The starting design is an antibody Fv that sits across two helices of its target, a signal transduction histidine kinase dimerisation/phosphoacceptor domain-containing protein. All structures here are computed, so every effect on binding is a prediction rather than a measurement.

Target: MNLGALIVDSGKEGVPISAEDFEYLQVIGQLISAIVGRKALIQQLMQSCRRQEAILMEAAHNFRNSIVIIGGFSRRIAKLTENTEIAKIALELQEEVRDLEKHFAEFEKNINLEI

Starting design: VH: EVKLEESGGGLVQPGGSMKLSCAASGFALKFAWIDWVRQSPEKGLEWVAEIGSYYDSSAIHYAESVKGRFTVSRDDSKSSVYLQMNSLRAEDTGIYYCSGNDFYYWGQGTLVTVSA VL: QVVLTQSPGIMSASPGEKVTITCSASSSILQVYWFQQKPGTSPKLWIYSTKKLESGVPARFRGSGSGTSYSLTISRMEAEDAATYYCQQDQKLLTTFGGGTKLEIK

This is the structural model for those sequences.
């Protein structure tokens, strides 16, 4: 990738560029190129991290919605049935939904998303 | 992130009416059950009403003490649930909370005072 | 509907004391939930499925029971545990709460 060019001349006096001066200019050009490249890479990585965070946040929201739906149906099943074994299964499902909600709350906190 | 916020409380005379709102954010309300719970010094926490999700629209129930006088409804496009309270009585005085996701999330409550 | 009766209504405990709060159901149920509430704040789910601690709840809390008899136990009372505790059932229509137990620190 071409990051730029260093343009140098002898100025109005036309003094020749010595071999030693040319060597110094090459080192300066390499340092400038490395600095510019590092800044560009850092900016690219930051932008990629922001995109990944947004994708994870959308996925977390979608998964949370599914957890809420499952929780609602399990709550309804427990309340509709007079069969103790079915009620127990529905309540065990509600317990697992609660555990998942806890894990998702921790996950959302760890990705440090502002909502 | 998940937030519930009640509003609409205040002072009302016996026999009057009042409508409470519960605004939800941080999740899609249409997927959630919402419960109304009230609190008074005399009775502590008292469950008032529930309204099921979009997938469970027939799940609407009321405590016997408010049945026939209170109506719960939802407007998913506004991310809100409402409690319409009619024929209010002194014993309806209290802090009204909305709660979601099997009582995991609670709003801060809104005070309803029924007094002459 | 299932009536939940909590006992005692009010109690005090010194730091380090064991505390037990009871919740009796008028008919057999499979589990209860416990909520903690401090003045000026909303209730918080504290124990779910009779015995599972919610996030952030200290290990000194324990829930137990079955059928018609349930309890919340604090193995060693701390000042921050002073609050009102409610049991709740949400298995059978209609949802019901206990009358609450106000726990104070001596």
């Amino acid at each position: 990738m071409n990051l730029g060019a260093l343009i140098v001349d002898s100025g109005k006096e036309g003094v020749p560029i010595s071999a030693e001066d040319f060597e110094y200019l090459q080192v300066i050009g390499q340092l400038i190129s490395a600095i510019v490249g590092r800044k560009a890479l850092i900016q690219q990585l930051m932008q990629s991290c922001r995109r990944q965070e947004a994708i994870l946040m959308e996925a977390a929201h979608n998964f949370r919605n599914s957890i809420v739906i499952i929780g609602g149906f399990s709550r309804r099943i427990a309340k509709l049935t007079e069969n103790t074994e079915i009620a127990k299964i529905a309540l065990e499902l509600q317990e697992e939904v609660r555990d998942l909600e806890k894990h998702f709350a921790e996950f959302e906190k760890n990705i440090n998303l502002e909502i | 992130e998940v937030k519930l916020e009640e509003s609409g409380g205040g002072l009302v005379q016996p026999g009057g009416s009042m409508k409470l709102s519960c605004a939800a954010s941080g999740f899609a309300l249409k997927f959630a059950w919402i419960d109304w719970v009230r609190q008074s010094p005399e009775k502590g926490l008292e469950w008032v009403a529930e309204i099921g999700s979009y997938y469970d629209s027939s799940a609407i129930h009321y405590a016997e003490s408010v049945k026939g006088r209170f109506t719960v409804s939802r407007d998913d496009s506004k991310s809100s649930v409402y409690l319409q309270m009619n024929s209010l009585r002194a014993e309806d005085t209290g802090i009204y909370y909305c709660s979601g996701n099997d009582f995991y999330y609670w709003g801060q409550g809104t005070l309803v005072t029924v007094s002459a | 509907q299932v009536v939940l009766t909590q006992s005692p209504g009010i109690m005090s405990a010194s730091p380090g004391e064991k505390v037990t709060i009871t919740c009796s159901a008028s008919s057999s149920i499979l589990q209860v939930y416990w909520f903690q509430q401090k003045p000026g704040t909303s209730p918080k789910l504290w124990i779910y499925s009779t015995k599972k601690l919610e996030s952030g709840v200290p290990a000194r809390f324990r829930g137990s029971g079955s059928g018609t008899s349930y309890s919340l136990t604090i193995s060693r009372m701390e000042a921050e545990d002073a609050a009102t505790y409610y049991c709740q059932q949400d298995q059978k229509l209609l949802t019901t709460f206990g009358g609450g137990t106000k726990l104070e620190i001596k």

Numbering is sequential along each chain, not by an antibody scheme. Binder residues are marked heavy or light, and unmarked residues belong to the target.

At the centre, heavy D35, E50 and D102 and light D90 form salt bridges with target R75, and heavy E50 and light D90 also pair with target K79. Heavy F31, W33 and Y55 cover the same helix from N65 to R76. Along the other helix, light L30 rests on L91, light K52 pairs with E95 and D99, and light Y48 lies against R98 and K102.

Under heavy A28Y and light S49G, the interface is predicted to become neither stronger nor weaker. Heavy 28 trades a backbone hydrogen bond to N65 for packing against that residue, while the glycine at light 49 lets go of E95. Either these contacts matter little or the changes offset each other. The starting design remains the running best.

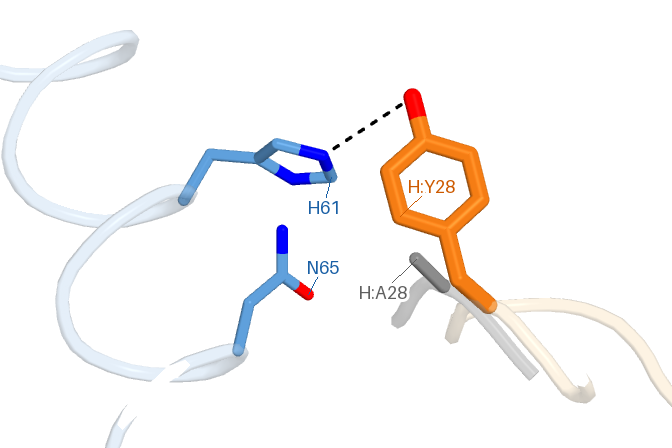
Heavy A28Y beside target H61 and N65, with the old side chain gray, the new one orange and target residues blue. The close-ups each come from a single predicted structure, whose polar contacts are dashed; the text counts only contacts that most of the models share.

Binding-wise, the mutant with heavy N101W and light T95Y is predicted to be severely impaired. Heavy N101 hydrogen-bonds to R98 and E101, and light T95 to K79, but the mutant cannot be placed reliably on the target. Crowding by one or both large rings is plausible, though no contacts are available to confirm it. Neither mutation is kept.

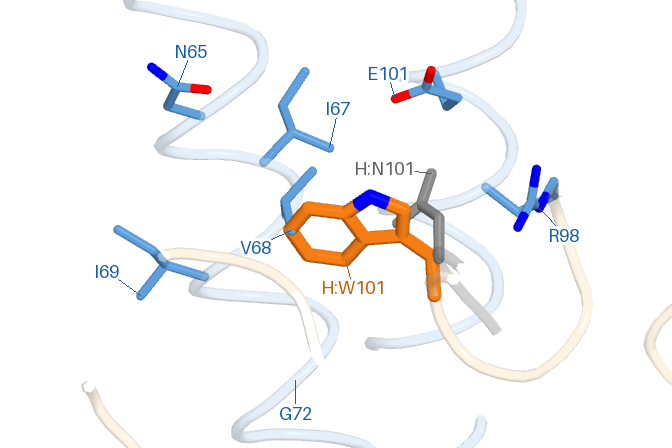
Heavy N101W laid onto the earlier design's pose, near target V68, R98 and E101.

The modelled affinity conferred by heavy F31Y, heavy D56F and light L93I exceeds that of the running best. Heavy 56 gives up its salt bridge with R76 and lays a ring against G72 and F73, and heavy S58 also loses its hydrogen bond to R76. Heavy 31 still covers N65 and I69, and light 93 still meets K79. A glycine leaves room on a helix for a flat ring, which may explain the gain, although no mutation is isolated. All three carry forward.

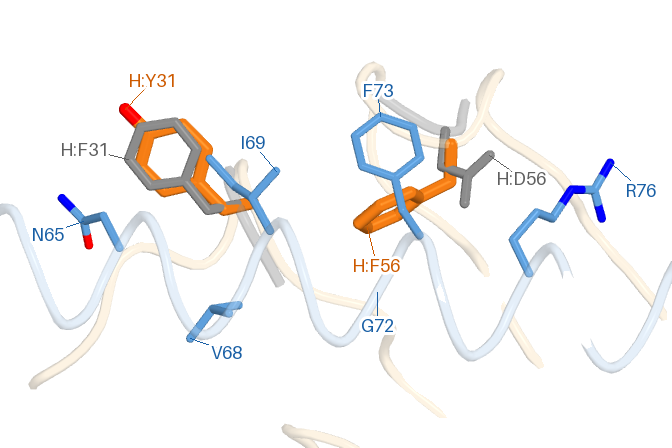
Heavy D56F and F31Y with target N65, I69, G72, F73 and R76.

Honestly, the mutant with light E54Q and Q91F looks like a step backward in predicted binding. Neutralising light 54 removes a salt bridge to R98, and the phenylalanine at light 91 leaves L91 and only grazes A78 and A87. The light D90 bridge to R75 and the light Y33 hydrogen bond to Q94 also disappear. Polar contacts seem to be lost with little packing in return, and the pair is dropped.

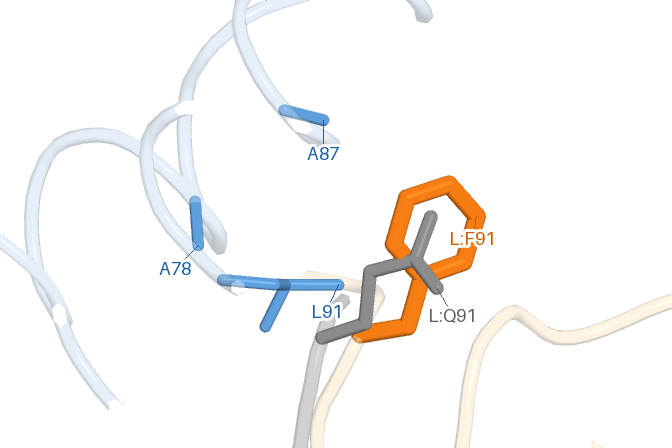
Light Q91F near target A78, A87 and L91.

When heavy Y31K, D102E and Y104F and light T95V are introduced into the running best, computed binding is essentially unchanged. Heavy 102 loses its salt bridge but lies against G71 and R75 and gains a backbone hydrogen bond to R98. Heavy 104 adds contact with E101, heavy 31 keeps only I69, and light 95 stops hydrogen-bonding to K79. Gains and losses may balance, and the running best stands.

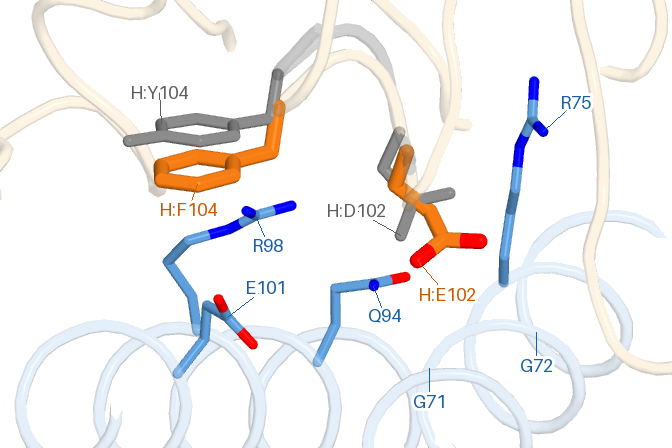
Heavy D102E and Y104F with target G71, R75, R98 and E101.

Introduced into this binder, heavy Y31N, D102V and Y104F with light I93V are a neutral change for predicted binding. Heavy 31 again keeps only I69, heavy 104 shifts from R98 to E101, and light 93 adds a backbone hydrogen bond to K79. Valine at heavy 102 touches R75 without any charge and bonds to R98 through the backbone. The acid there appears dispensable, perhaps because other acids already surround R75. Nothing carries forward.

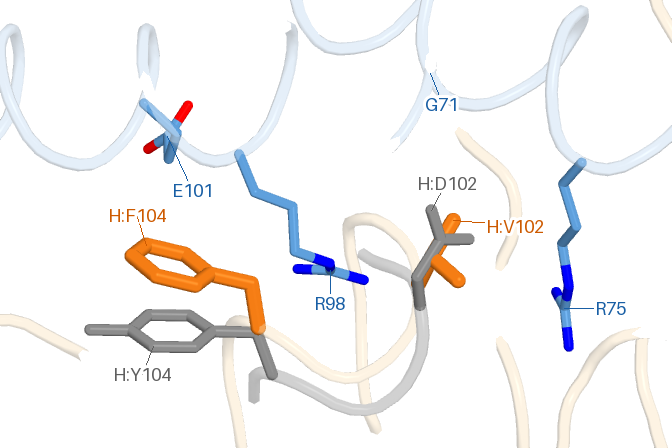
Heavy D102V and Y104F with target G71, R75, R98 and E101.

Under heavy N101H and D102Q, the interface is expected to become stronger. The histidine exchanges a hydrogen bond to E101 for packing against R64 and V68, while the glutamine stays against R75 without the salt bridge. Since earlier replacements at heavy 102 came in neutral mutants, the ring's added surface is a reasonable explanation, but the two effects are not separated. This mutant becomes the running best.

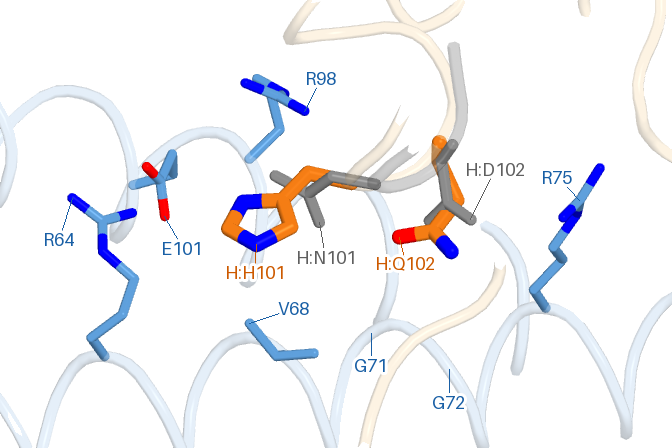
Heavy N101H and D102Q among target R64, V68, R75 and E101.

Binding-wise, the mutant with heavy S57E and H101F is predicted to be unchanged. Phenylalanine keeps the histidine's contacts with R64 and V68 and adds E101, while heavy 57 goes from brushing R76 to no lasting contact. Either ring seems to serve at heavy 101. The running best keeps its histidine and serine.

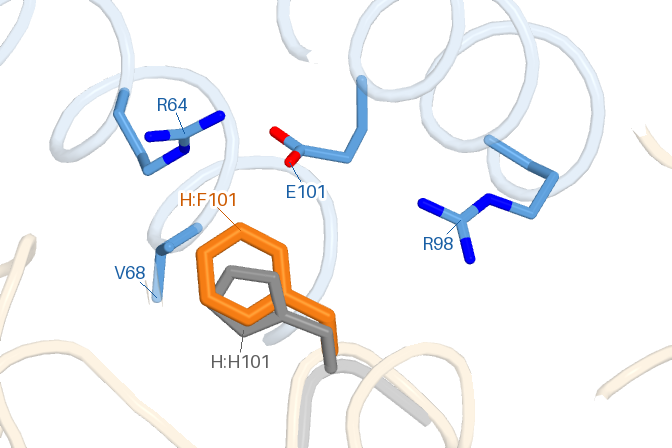
Heavy H101F with target R64, V68, R98 and E101.

The computed affinity conferred by light D90E and I93N trails that of the running best. Aspartate at light 90 bridges R75 and K79, whereas the longer glutamate pairs only with R75. Asparagine at light 93 gives up packing and a backbone hydrogen bond to K79, and light K92 loses its backbone bond there too. Releasing K79 is the likely cost, and neither mutation is retained.

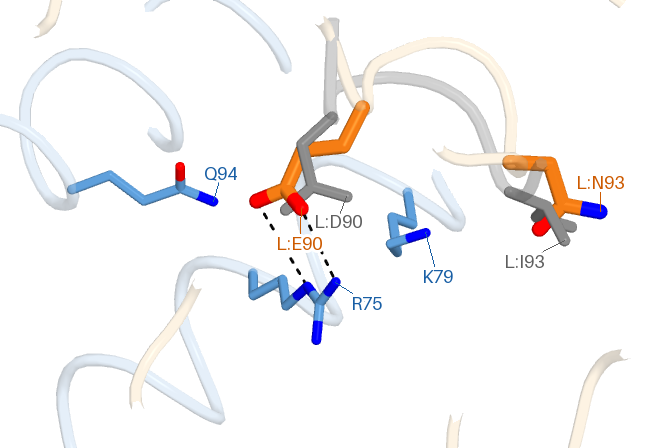
Light D90E and I93N near target R75 and K79.

The mutant with heavy E50L and light D90N looks like a large step backward in predicted binding. Both original acids form salt bridges with R75 and K79. The leucine merely rests against R75, the asparagine offers only neutral hydrogen bonds to R75 and K79, and light T95 loses its bond to K79. This basic patch probably needs countercharge from at least one of these positions, so both acids stay.

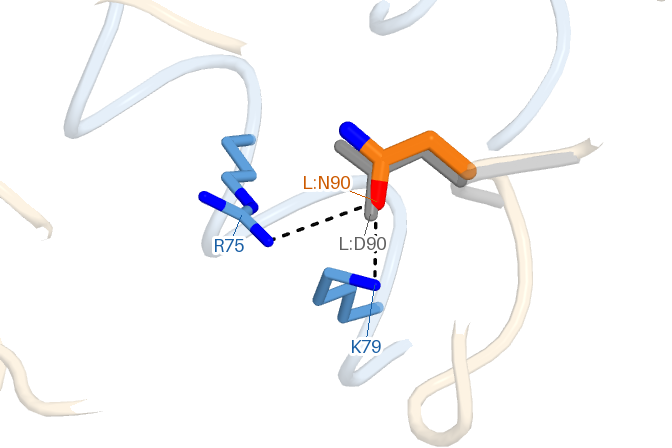
Light D90N beside target R75 and K79.

When heavy G26F and S57P and light E54A and T95S are introduced into the running best, modelled binding is improved. None of the new side chains makes more than a glancing contact, and light 54 loses its packing against K102 and light 95 its hydrogen bond to K79. Direct contacts therefore do not explain the gain. It may be indirect: heavy H101 now reaches I67 and hydrogen-bonds to E101, and heavy Q102 bonds to the backbone of G71. All four mutations carry forward.

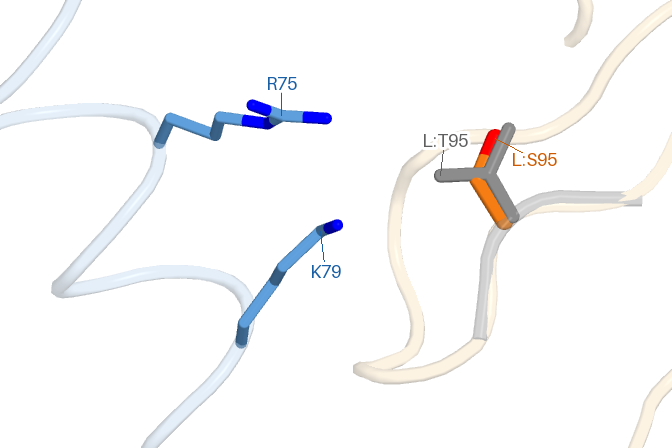
Light T95S near target R75 and K79.

Introduced into this binder, the reversions heavy F26G and H101N together with heavy Q102N are a predicted setback for binding. Heavy 26 gains a backbone hydrogen bond to R64, and heavy 102 keeps the same partners. Heavy 101 retains its hydrogen bonds and V68 but loses I67, while light L45 leaves R98 and light I93 leaves K79. With the polar contacts preserved, reduced packing is the likelier cause. The running best is unaltered.

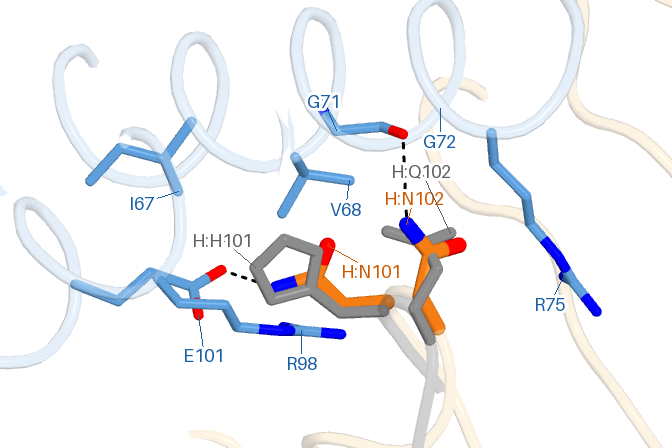
Heavy H101N and Q102N among target I67, V68, G71, R75 and E101.

Under heavy Y55F, F56I, A59P and Y105I, the interface is predicted to become weaker. Heavy 55 keeps I69 but loses F73, while isoleucine at heavy 56 still meets G72, F73 and R76. Heavy 59 and 105 lose contacts that were already faint, and heavy W33 no longer hydrogen-bonds to the G72 backbone. The aromatic cover over this helix may be loosened, though no single mutation can be blamed. The set is discarded.

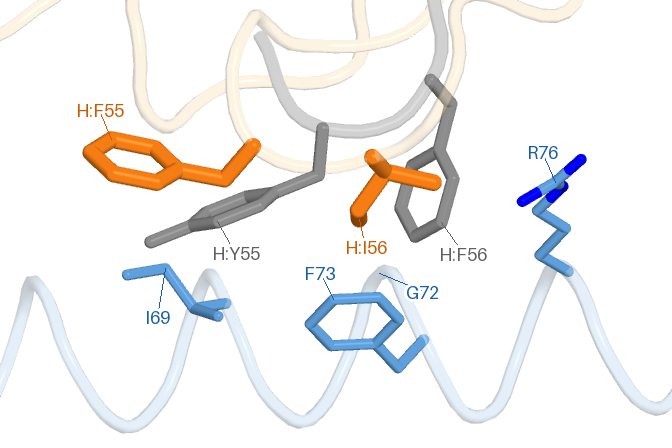
Heavy Y55F and F56I with target I69, G72, F73 and R76.

Binding-wise, the mutant with heavy F26Y and light Y48M is computed to be impaired. Heavy 26 stays peripheral with either ring. Methionine at light 48, a framework position, still lies against R98 but has no hydroxyl to bond with D99. Hydrogen bonds from heavy H101 to R98 and E101 and from light L53 to K102 also vanish, suggesting that the tyrosine helps seat this helix. Neither mutation is kept.

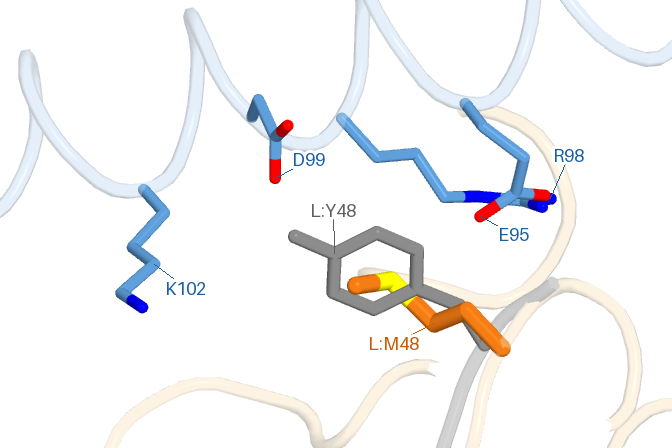
Light Y48M beside target R98, D99 and K102.

The predicted affinity conferred by heavy D35W, H101Q and Q102Y trails that of the running best by a wide margin. Tryptophan at heavy 35 replaces a salt bridge to R75 with simple packing, and heavy E50 loses its bridge to K79. Heavy 101 gives up I67 and its bonds to R98 and E101, bonding to R64 instead. The tyrosine at heavy 102 finds the backbone of V68 and G72, but that apparently cannot repay the disturbed charge pairing. The mutant is set aside.

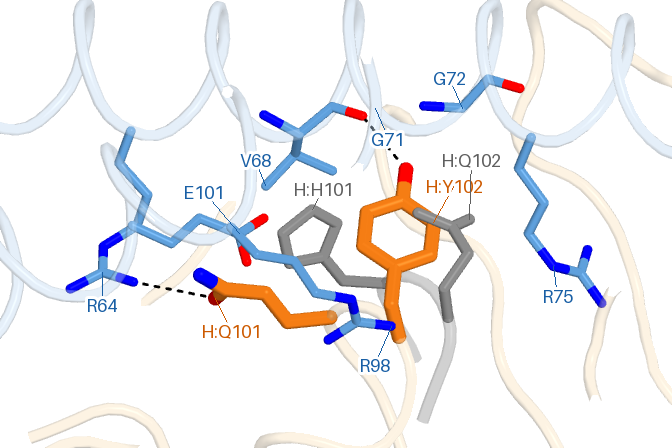
Heavy H101Q and Q102Y among target R64, V68, G72, R75 and E101.

Honestly, the mutant with light L30Q and L53D looks like a wash in modelled binding. Glutamine at light 30 keeps K88 and L91 and trades contact with A87 for a hydrogen bond to the T84 backbone. Light 53 holds K102 through its backbone before and after, which may be why the new side chain is tolerated. The running best stands.

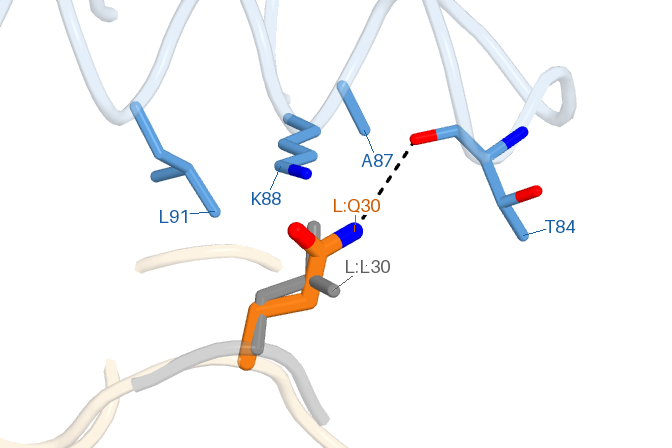
Light L30Q with target T84, A87, K88 and L91.

When heavy Y104F and light S49E and L53M are introduced into the running best, predicted binding is greatly weakened. Light 49 still touches E95, but now puts a negative charge beside another. Heavy 104 keeps its contact with E101, while light 53 loses its backbone bond to K102 and heavy H101 its bond to E101. Repulsion is the leading suspect, since glycine at light 49 and phenylalanine at heavy 104 both appear in neutral mutants. None of the three carries forward.

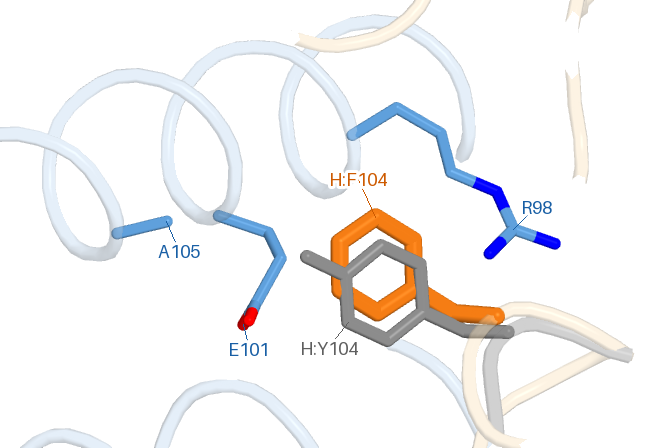
Heavy Y104F near target R98, E101 and A105.

The best design overall carries heavy G26F, F31Y, D56F, S57P, N101H and D102Q with light E54A, L93I and T95S. Its predicted binding is far better than that of the start, and its modelled interface is held with moderate confidence.

Final design: VH: EVKLEESGGGLVQPGGSMKLSCAASFFALKYAWIDWVRQSPEKGLEWVAEIGSYYFPSAIHYAESVKGRFTVSRDDSKSSVYLQMNSLRAEDTGIYYCSGHQFYYWGQGTLVTVSA VL: QVVLTQSPGIMSASPGEKVTITCSASSSILQVYWFQQKPGTSPKLWIYSTKKLASGVPARFRGSGSGTSYSLTISRMEAEDAATYYCQQDQKILSTFGGGTKLEIK

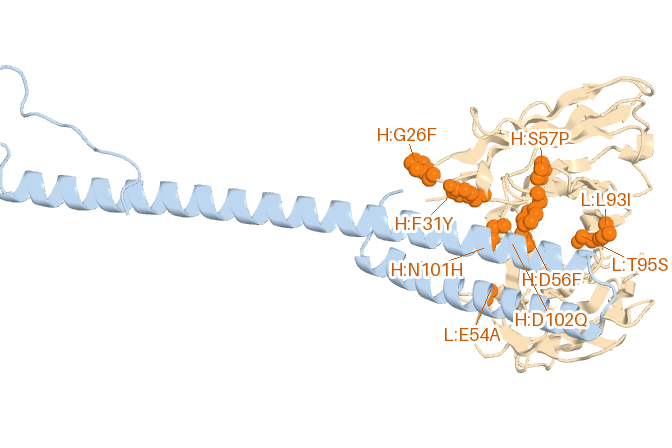
The whole final complex, with the target pale blue, the binder pale orange and side chains that differ from the start as orange spheres.

The predictions favor an acidic centre around target R75 and K79, built from heavy D35, heavy E50 and light D90. Beside it they favor aromatic side chains at heavy 33, 55 and 56 over target I69, G72 and F73, and a modest ring, histidine or phenylalanine, at heavy 101 against V68. Heavy 102 needs no charge, and glutamine suits it. On the other helix, they favor keeping light Y48 against R98 and D99 and a small, uncharged residue at light 49. Light K52 complements target E95 and D99, though it is never varied. Heavy 28, 31 and 57 and light 30 appear more forgiving.

The changes to avoid are removing the central acids, lengthening light D90, placing an acid beside target E95, and combining very large rings at heavy 101 and light 95. Every mutant changes several residues, so each of these preferences is an inference from combinations.